# Editing a nanobody against an EthD domain-containing protein

The target is an EthD domain-containing protein from Pleosporales.

Target sequence: MLPLFTVLIFGFRAANITHAEYKDHYDNVHVPLAKSIAGSAWPISHTRHYYGGNASLAAISAPMEWDSMAVLTFKDETHAFKFNYILGLPEAAARIHGDEKHFMAEGSPKMVVIGTDTSITKA

Starting nanobody, numbered sequentially along the chain: EVQLVESGGGLVQPGGSLRLSCTASGMGSGPYLLGWYRQAPGNQRELAATIFYDGEILYADSVKGRFTISRDKNTVYLQMNSLKPEDTAVYYCHLFTFTRSRGFQSYWGQGTQVTVSS

Here is the predicted structure of the unmutated complex.
Amino acid sequence: MLPLFTVLIFGFRAANITHAEYKDHYDNVHVPLAKSIAGSAWPISHTRHYYGGNASLAAISAPMEWDSMAVLTFKDETHAFKFNYILGLPEAAARIHGDEKHFMAEGSPKMVVIGTDTSITKA
Amino acid sequence: EVQLVESGGGLVQPGGSLRLSCTASGMGSGPYLLGWYRQAPGNQRELAATIFYDGEILYADSVKGRFTISRDKNTVYLQMNSLKPEDTAVYYCHLFTFTRSRGFQSYWGQGTQVTVSS
Repeated sequence: MLPLFTVLIFGFRAANITHAEYKDHYDNVHVPLAKSIAGSAWPISHTRHYYGGNASLAAISAPMEWDSMAVLTFKDETHAFKFNYILGLPEAAARIHGDEKHFMAEGSPKMVVIGTDTSITKA
Repeated sequence: EVQLVESGGGLVQPGGSLRLSCTASGMGSGPYLLGWYRQAPGNQRELAATIFYDGEILYADSVKGRFTISRDKNTVYLQMNSLKPEDTAVYYCHLFTFTRSRGFQSYWGQGTQVTVSS
């Protein structure tokens, strides 16, 4: 019942790639790279929600500027801090940012630290 | 405002020892950590050592067994033993923290010169 520590990452796809190409690279290249770097500091879960690739669903949705929203959950604040520190080390960051240039737009990604300020109402 | 006060650098002969210290102030109530980076002439700034909240320590391979990082509250120490000429560099205190409004932030000290020469 205790809320996990939550971080949101909003991603914006690069010009000249499709939603499918964006998802494929993120799922199959970027996440495995980040996981290999993070090691034991990897979050409990890394869930990516992709927006805009289904034209019918996009047509009935509010227009948004982001193409993906990732929800990262961590045991606690210390776990999230360690993850971000490791990925932020100069060599690690260079690999992460270098790979982002293949599929993300300038200014992407944007991180929002929610922490434990989460409420749940069940049916 | 964040302030980082470094001390302990200097000139030493090979095989000698130095102890660096860095005291941080002006952080908010959020989590932070302190560590040491170094930059030799013509090179990029690289990690020397850092200590995590849970007590886990990360050392660069080039300093393992010779350098020891420790922390007492908001002060971090780097004990450097068996110093070699290749340890000559400017050593920077590094503060890493995050806030709800700005995300993760790095702050750097002004640096302290360590010179190892005969």

All structures and binding effects here are predicted by computer, and none is measured in a laboratory.

1. The first edit is F52V, which trades an aromatic ring in the binder's CDR2 for a small branched side chain. The starting design has no reliable docked position, so F52 has no contacts to report. Adding F52V should make binding weaker. The variant cannot be placed reliably either, which leaves the cause open.

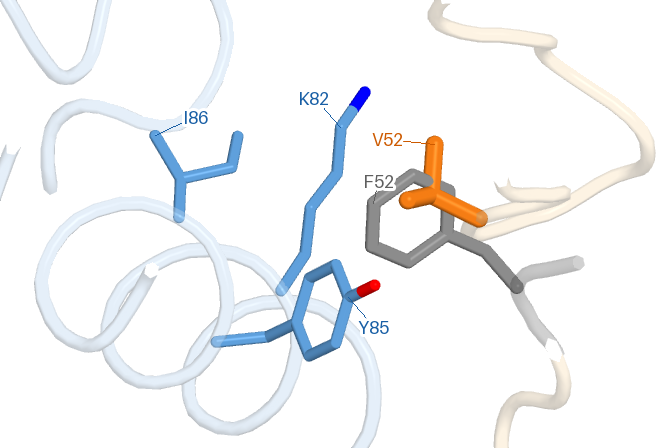
F52V near the target's K82, Y85 and I86, with the old side chain in gray, the new one in orange and target residues in blue. The close-ups each come from a single predicted structure, whose polar contacts are dashed; the text follows the consensus of the predictions, so the two can differ.

2. E56Y replaces a CDR2 acid, also without known partners, with an uncharged aromatic. The E56Y variant looks like a worse binder than the running best, which is still the starting design. Again no dependable model of the complex emerges to explain the prediction.

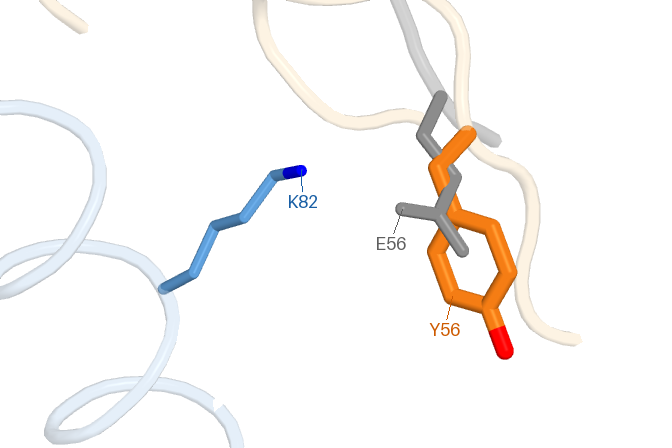
E56Y beside the target's K82.

3. F96R and F104Y make two CDR3 phenylalanines more polar, and neither has assignable contacts beforehand. The predicted consequence is weakened binding. The binder still lacks a settled position, and the two effects cannot be separated.

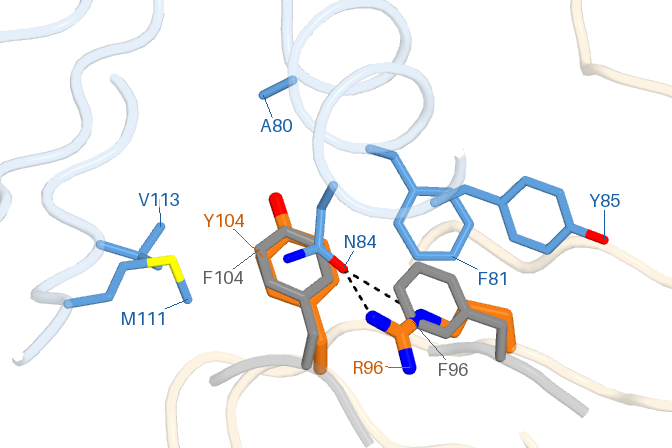
F96R and F104Y with the target's F81, N84, Y85 and M111.

4. This variant combines L33S in CDR1 with F96R and T97H in CDR3, all at positions with no established contacts. Bearing these substitutions, the binder is predicted to bind more strongly, and it becomes the running best. A credible complex now appears. S33 and R96 both rest against the target's F81 and Y85, R96 hydrogen-bonds to the target's N84, and H97 grazes F81. A small serine may leave room for the two target rings, while arginine offers a long flank for packing and a polar tip. No single edit can claim the gain.

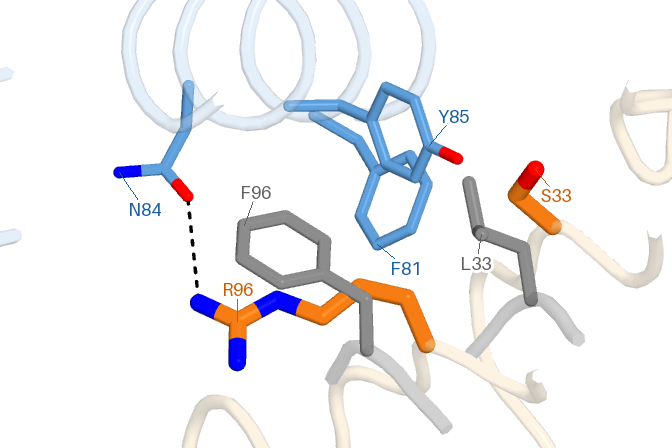
L33S and F96R with the target's F81, N84 and Y85.

5. F52S and F104H alter two binder rings. F52 lies against the target's F81, K82 and Y85, and F104 against its F81, N84 and M111. Adding this pair should make binding much weaker. The model no longer docks the binder with confidence. Both replacements are smaller and more polar, so the likely cost is lost hydrophobic cover around F81.

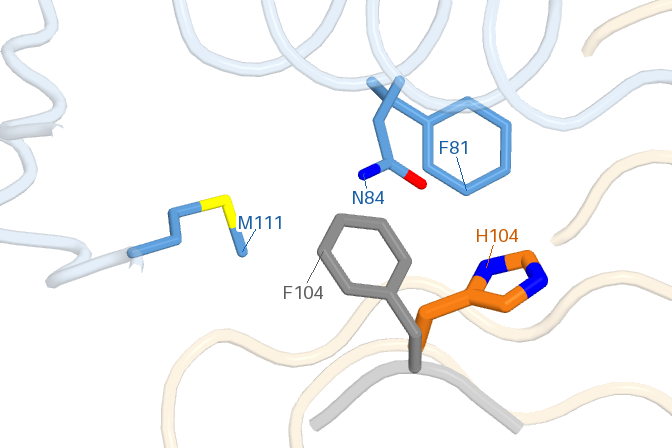
F104H, overlaid on the earlier design's pose, with the target's F81, N84 and M111.

6. F104Y, now on its own, adds a hydroxyl to the CDR3 ring that meets the target's F81, N84 and M111. In the model, this variant looks like a better binder than the running best, and it takes over. Y104 keeps all three partners, and the binder's F98 gains contact with the target's E77. No hydrogen bond appears for the hydroxyl, so the benefit may come from a subtle resettling of the loop. F96R and F104Y fared poorly together in variant 3, which suggests that they depend on L33S, T97H or both.

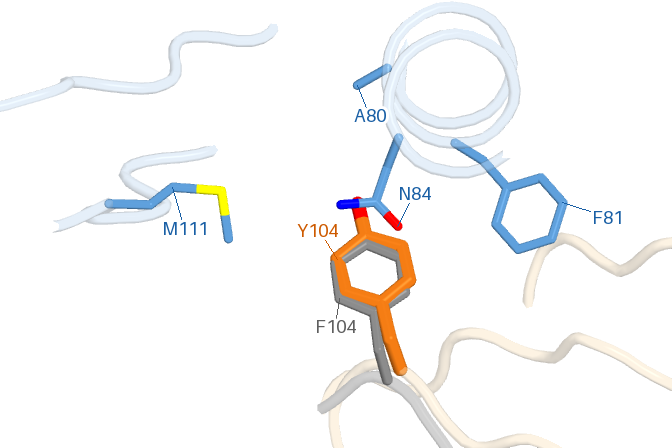
F104Y with the target's A80, F81, N84 and M111.

7. Next come D54H, F98K and Y104T. In CDR2, D54 forms a salt bridge with the target's K82. In CDR3, F98 leans on the target's E77 and F81, and Y104 on its F81, N84 and M111. The computed consequence is greatly weakened binding. No trustworthy pose remains. Losing a charge pair and two rings at once is probably too much, even though a lysine might seem a natural partner for E77.

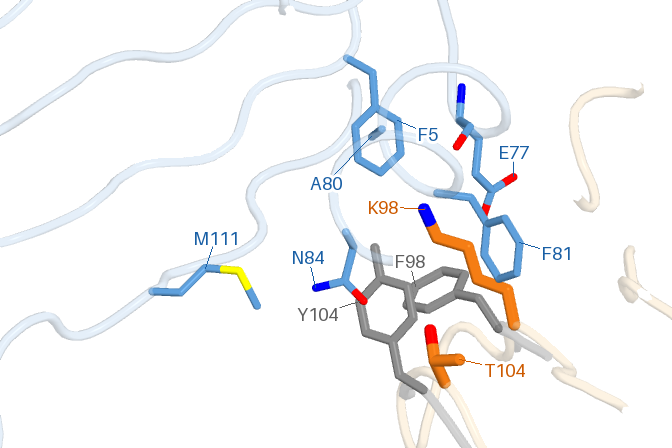
F98K and Y104T, overlaid on the earlier design's pose, with the target's E77, F81, N84 and M111.

8. S33L and Y104F restore two starting residues, and Y53R changes CDR2. S33 sits against the target's F81 and Y85, Y53 touches and hydrogen-bonds to its T78, and Y104 covers its F81, N84 and M111. With these substitutions, the binder is expected to bind far less strongly. Its position becomes uncertain. Phenylalanine at 104 docked well enough in variant 4, so suspicion falls on the other edits: leucine may crowd the target's rings, and arginine may sit poorly near the positive K82.

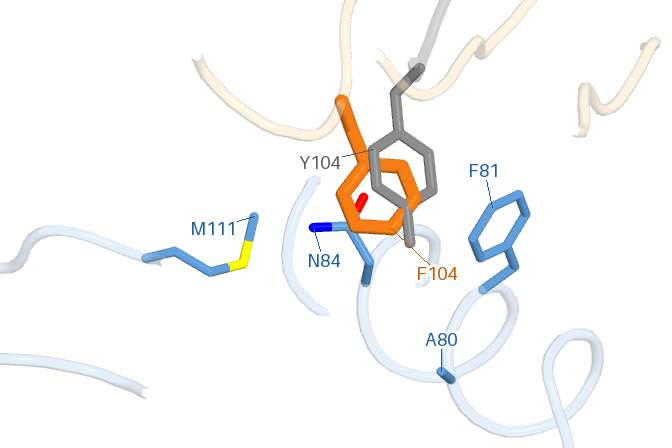
Y104F with the target's A80, F81, N84 and M111.

9. T50N, E56Q and L58Y all lie in CDR2. T50 contacts the target's Y85, E56 lies along its K82 and forms a salt bridge with it, and L58 only brushes its Y85, I86 and L89. Adding these edits should make binding far weaker. The complex can no longer be modelled reliably. Glutamine keeps the shape of glutamate but loses the charge that suits K82, a plausible cost, though the more polar N50 or bulkier Y58 could matter as much.

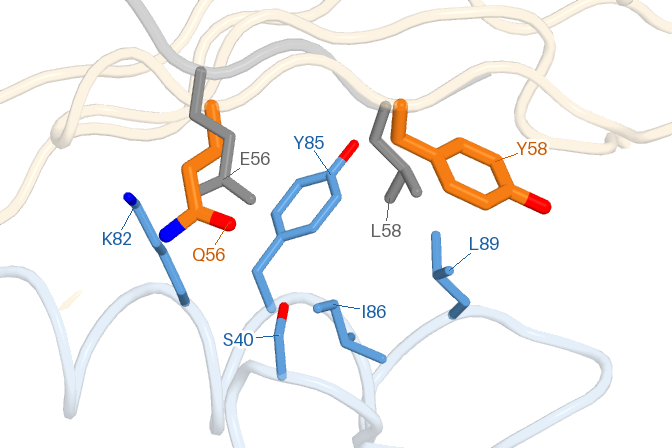
E56Q and L58Y, overlaid on the earlier design's pose, with the target's K82, Y85, I86 and L89.

10. Y104R puts a flexible, positive side chain in place of the ring lying on the target's F81, N84 and M111. The Y104R variant is predicted to be a much worse binder than the running best. R104 makes only glancing contact with N84, and the binder's F98 loses the target's E77, although D54 picks up the target's T78. Arginine seems a poor match for this largely nonpolar patch, and its charge may also be unwelcome near the binder's own R96.

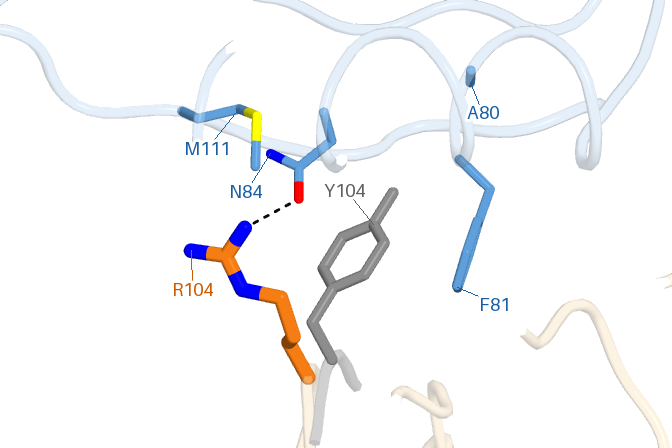
Y104R with the target's A80, F81, N84 and M111.

11. F52Y, F98N and Y104D change three binder rings that share the target's F81. On the target, F52 also reaches K82 and Y85, F98 reaches E77, and Y104 reaches N84 and M111. The expected consequence is sharply weakened binding. The model finds no convincing placement. Making all three positions more polar probably leaves F81 poorly covered, and the extra hydroxyl at 52 may not fit.

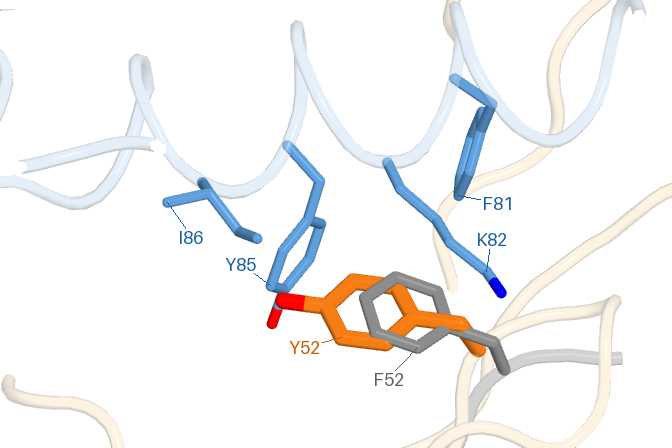
F52Y, overlaid on the earlier design's pose, with the target's F81, K82, Y85 and I86.

12. T50V swaps a hydroxyl for a methyl on the CDR2 residue that touches the target's Y85. Bearing T50V, the binder is predicted to bind less strongly. V50 still meets Y85, and D54 gains the target's T78, but S33 loses Y85 and Y53 loses both its packing and its hydrogen bond with T78. Valine and threonine are nearly the same shape, so the hydroxyl may help hold neighboring binder residues in place.

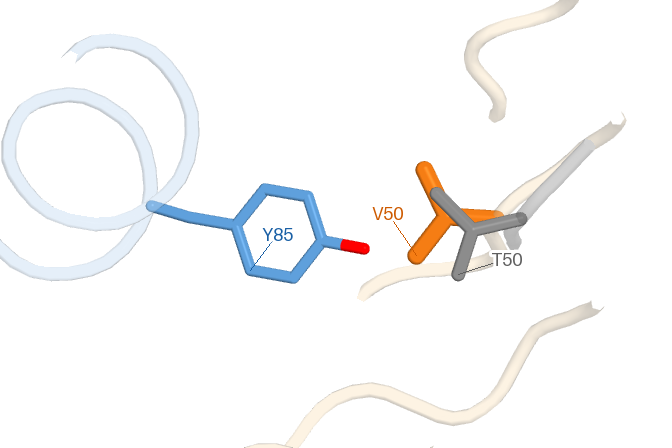
T50V beside the target's Y85.

13. This variant carries L58M, F98I and Y104D. Beforehand, L58 skims the target's Y85, I86 and L89, F98 contacts its E77 and F81, and Y104 its F81, N84 and M111. Adding these edits should leave binding about the same, and the running best stays. D104 has no lasting contact with the target, but M58 settles against I86 and I98 keeps F81. The binder's Y53 also hydrogen-bonds to the backbone of the target's T78, and D54 packs against that residue. These gains may offset the missing ring, so an aromatic at 104 appears dispensable in some settings.

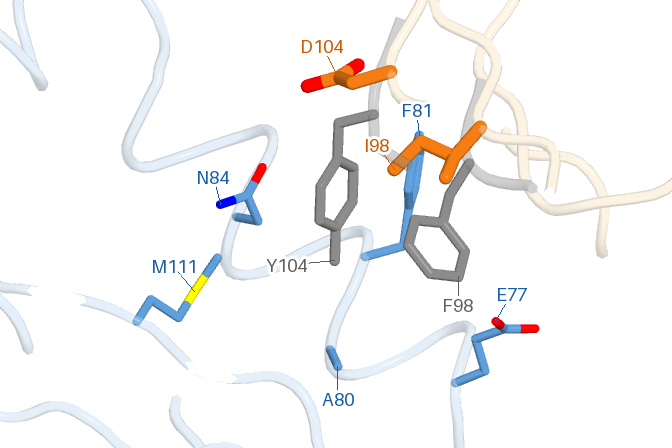
F98I and Y104D with the target's E77, F81, N84 and M111.

14. Y32W enlarges a CDR1 ring that just reaches the target's F81, and R100H shortens a CDR3 residue that hardly touches the target's E77. By prediction, this variant looks like a better binder than the running best, and it is carried forward. W32 still only grazes F81, while H100 forms a hydrogen bond with E77. The compact histidine may present its donor at a better distance than the long, mobile arginine. That is the clearest change in contacts, but W32 could contribute too, perhaps by shaping its loop.

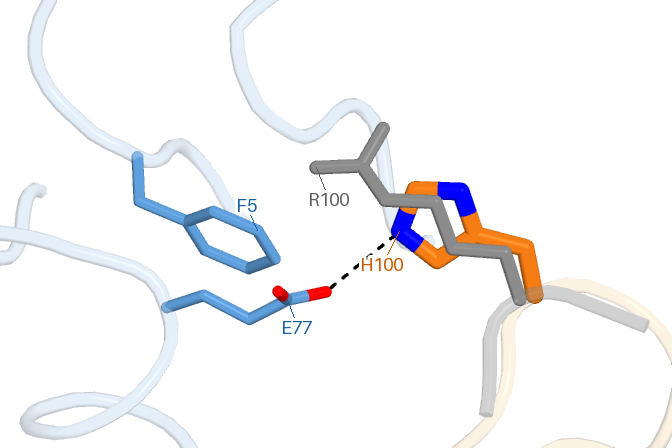
R100H with the target's F5 and E77.

15. D54N neutralizes the acid paired with the target's K82, and F98T replaces the ring resting on its E77 and F81. The predicted consequence is much weaker binding. N54 touches the target's T78 but makes no salt bridge, and T98 has no steady partner. The binder's L58 moves against Y85 and I86, yet S33 loses F81, E56 stops packing against K82, and R96 loses its hydrogen bond to N84. The interface seems to shift when both the charge and the hydrophobic contact go.

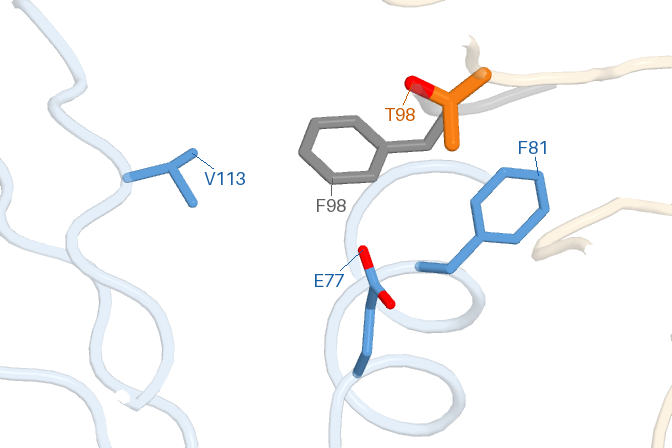
F98T with the target's E77, F81 and V113.

16. F52I keeps a hydrophobic side chain at the CDR2 position that spans the target's F81, K82 and Y85. With this substitution, the binder is expected to bind far less strongly. It no longer docks reliably. Since this edit comes alone, it suggests that being hydrophobic is not enough here: the flat phenyl ring probably fits among these residues in a way that a branched chain cannot.

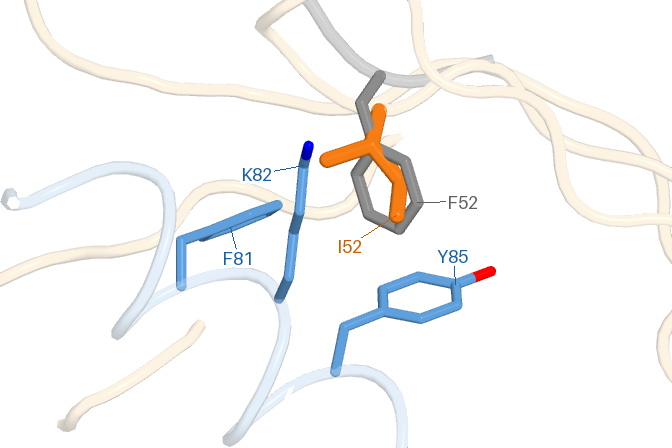
F52I, overlaid on the earlier design's pose, with the target's F81, K82 and Y85.

17. L58E adds a charge where the binder lightly touches the target's Y85 and I86, and Y104G removes the side chain covering its F81, N84 and M111. Adding these edits should make binding much weaker. No dependable pose survives. Glutamate suits that hydrophobic edge poorly, and glycine may loosen CDR3 as well as giving up contacts, so either could be responsible.

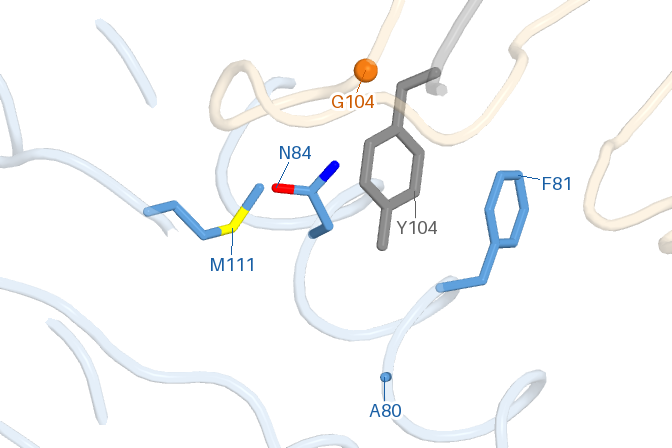
Y104G, overlaid on the earlier design's pose, with the target's A80, F81, N84 and M111.

The best design overall is variant 14, which carries Y32W, L33S, F96R, T97H, R100H and F104Y. It is predicted to bind far better than the starting nanobody, with moderate confidence in the modelled interface.

Final sequence: EVQLVESGGGLVQPGGSLRLSCTASGMGSGPWSLGWYRQAPGNQRELAATIFYDGEILYADSVKGRFTISRDKNTVYLQMNSLKPEDTAVYYCHLRHFTHSRGYQSYWGQGTQVTVSS

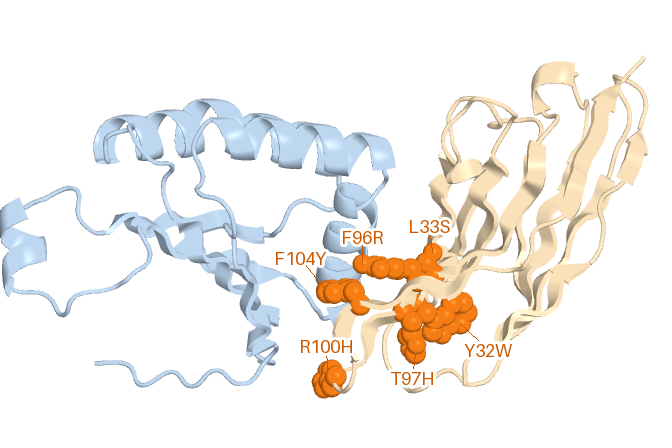
The final complex, with the target in pale blue, the binder in pale orange and the side chains that differ from the start as orange spheres.

The predictions favor a binder that wraps the target's helical face around F81 and Y85. The binder's P31, S33, F52, R96, F98 and Y104 surround F81, and S33, T50, F52 and R96 also meet Y85. From the framework, Y37 hydrogen-bonds to Y85 and joins L47 against the target's L89.

On the binder, the best-supported choices are phenylalanine at 52, threonine at 50 and tyrosine at 104, each tested by single edits, although other changes can apparently make up for losing Y104. Edits made in groups point, less firmly, to a small residue at 33, a hydrophobic one at 98 and acids at 54 and 56 to pair with the target's K82. They also favor arginine at 96 to reach the target's N84 and histidine at 100 to bond with its E77.

The changes to avoid, according to the predictions, are a branched side chain at 52, valine at 50 and arginine at 104, along with combinations that neutralize the partners of K82 or strip hydrophobic cover from F81.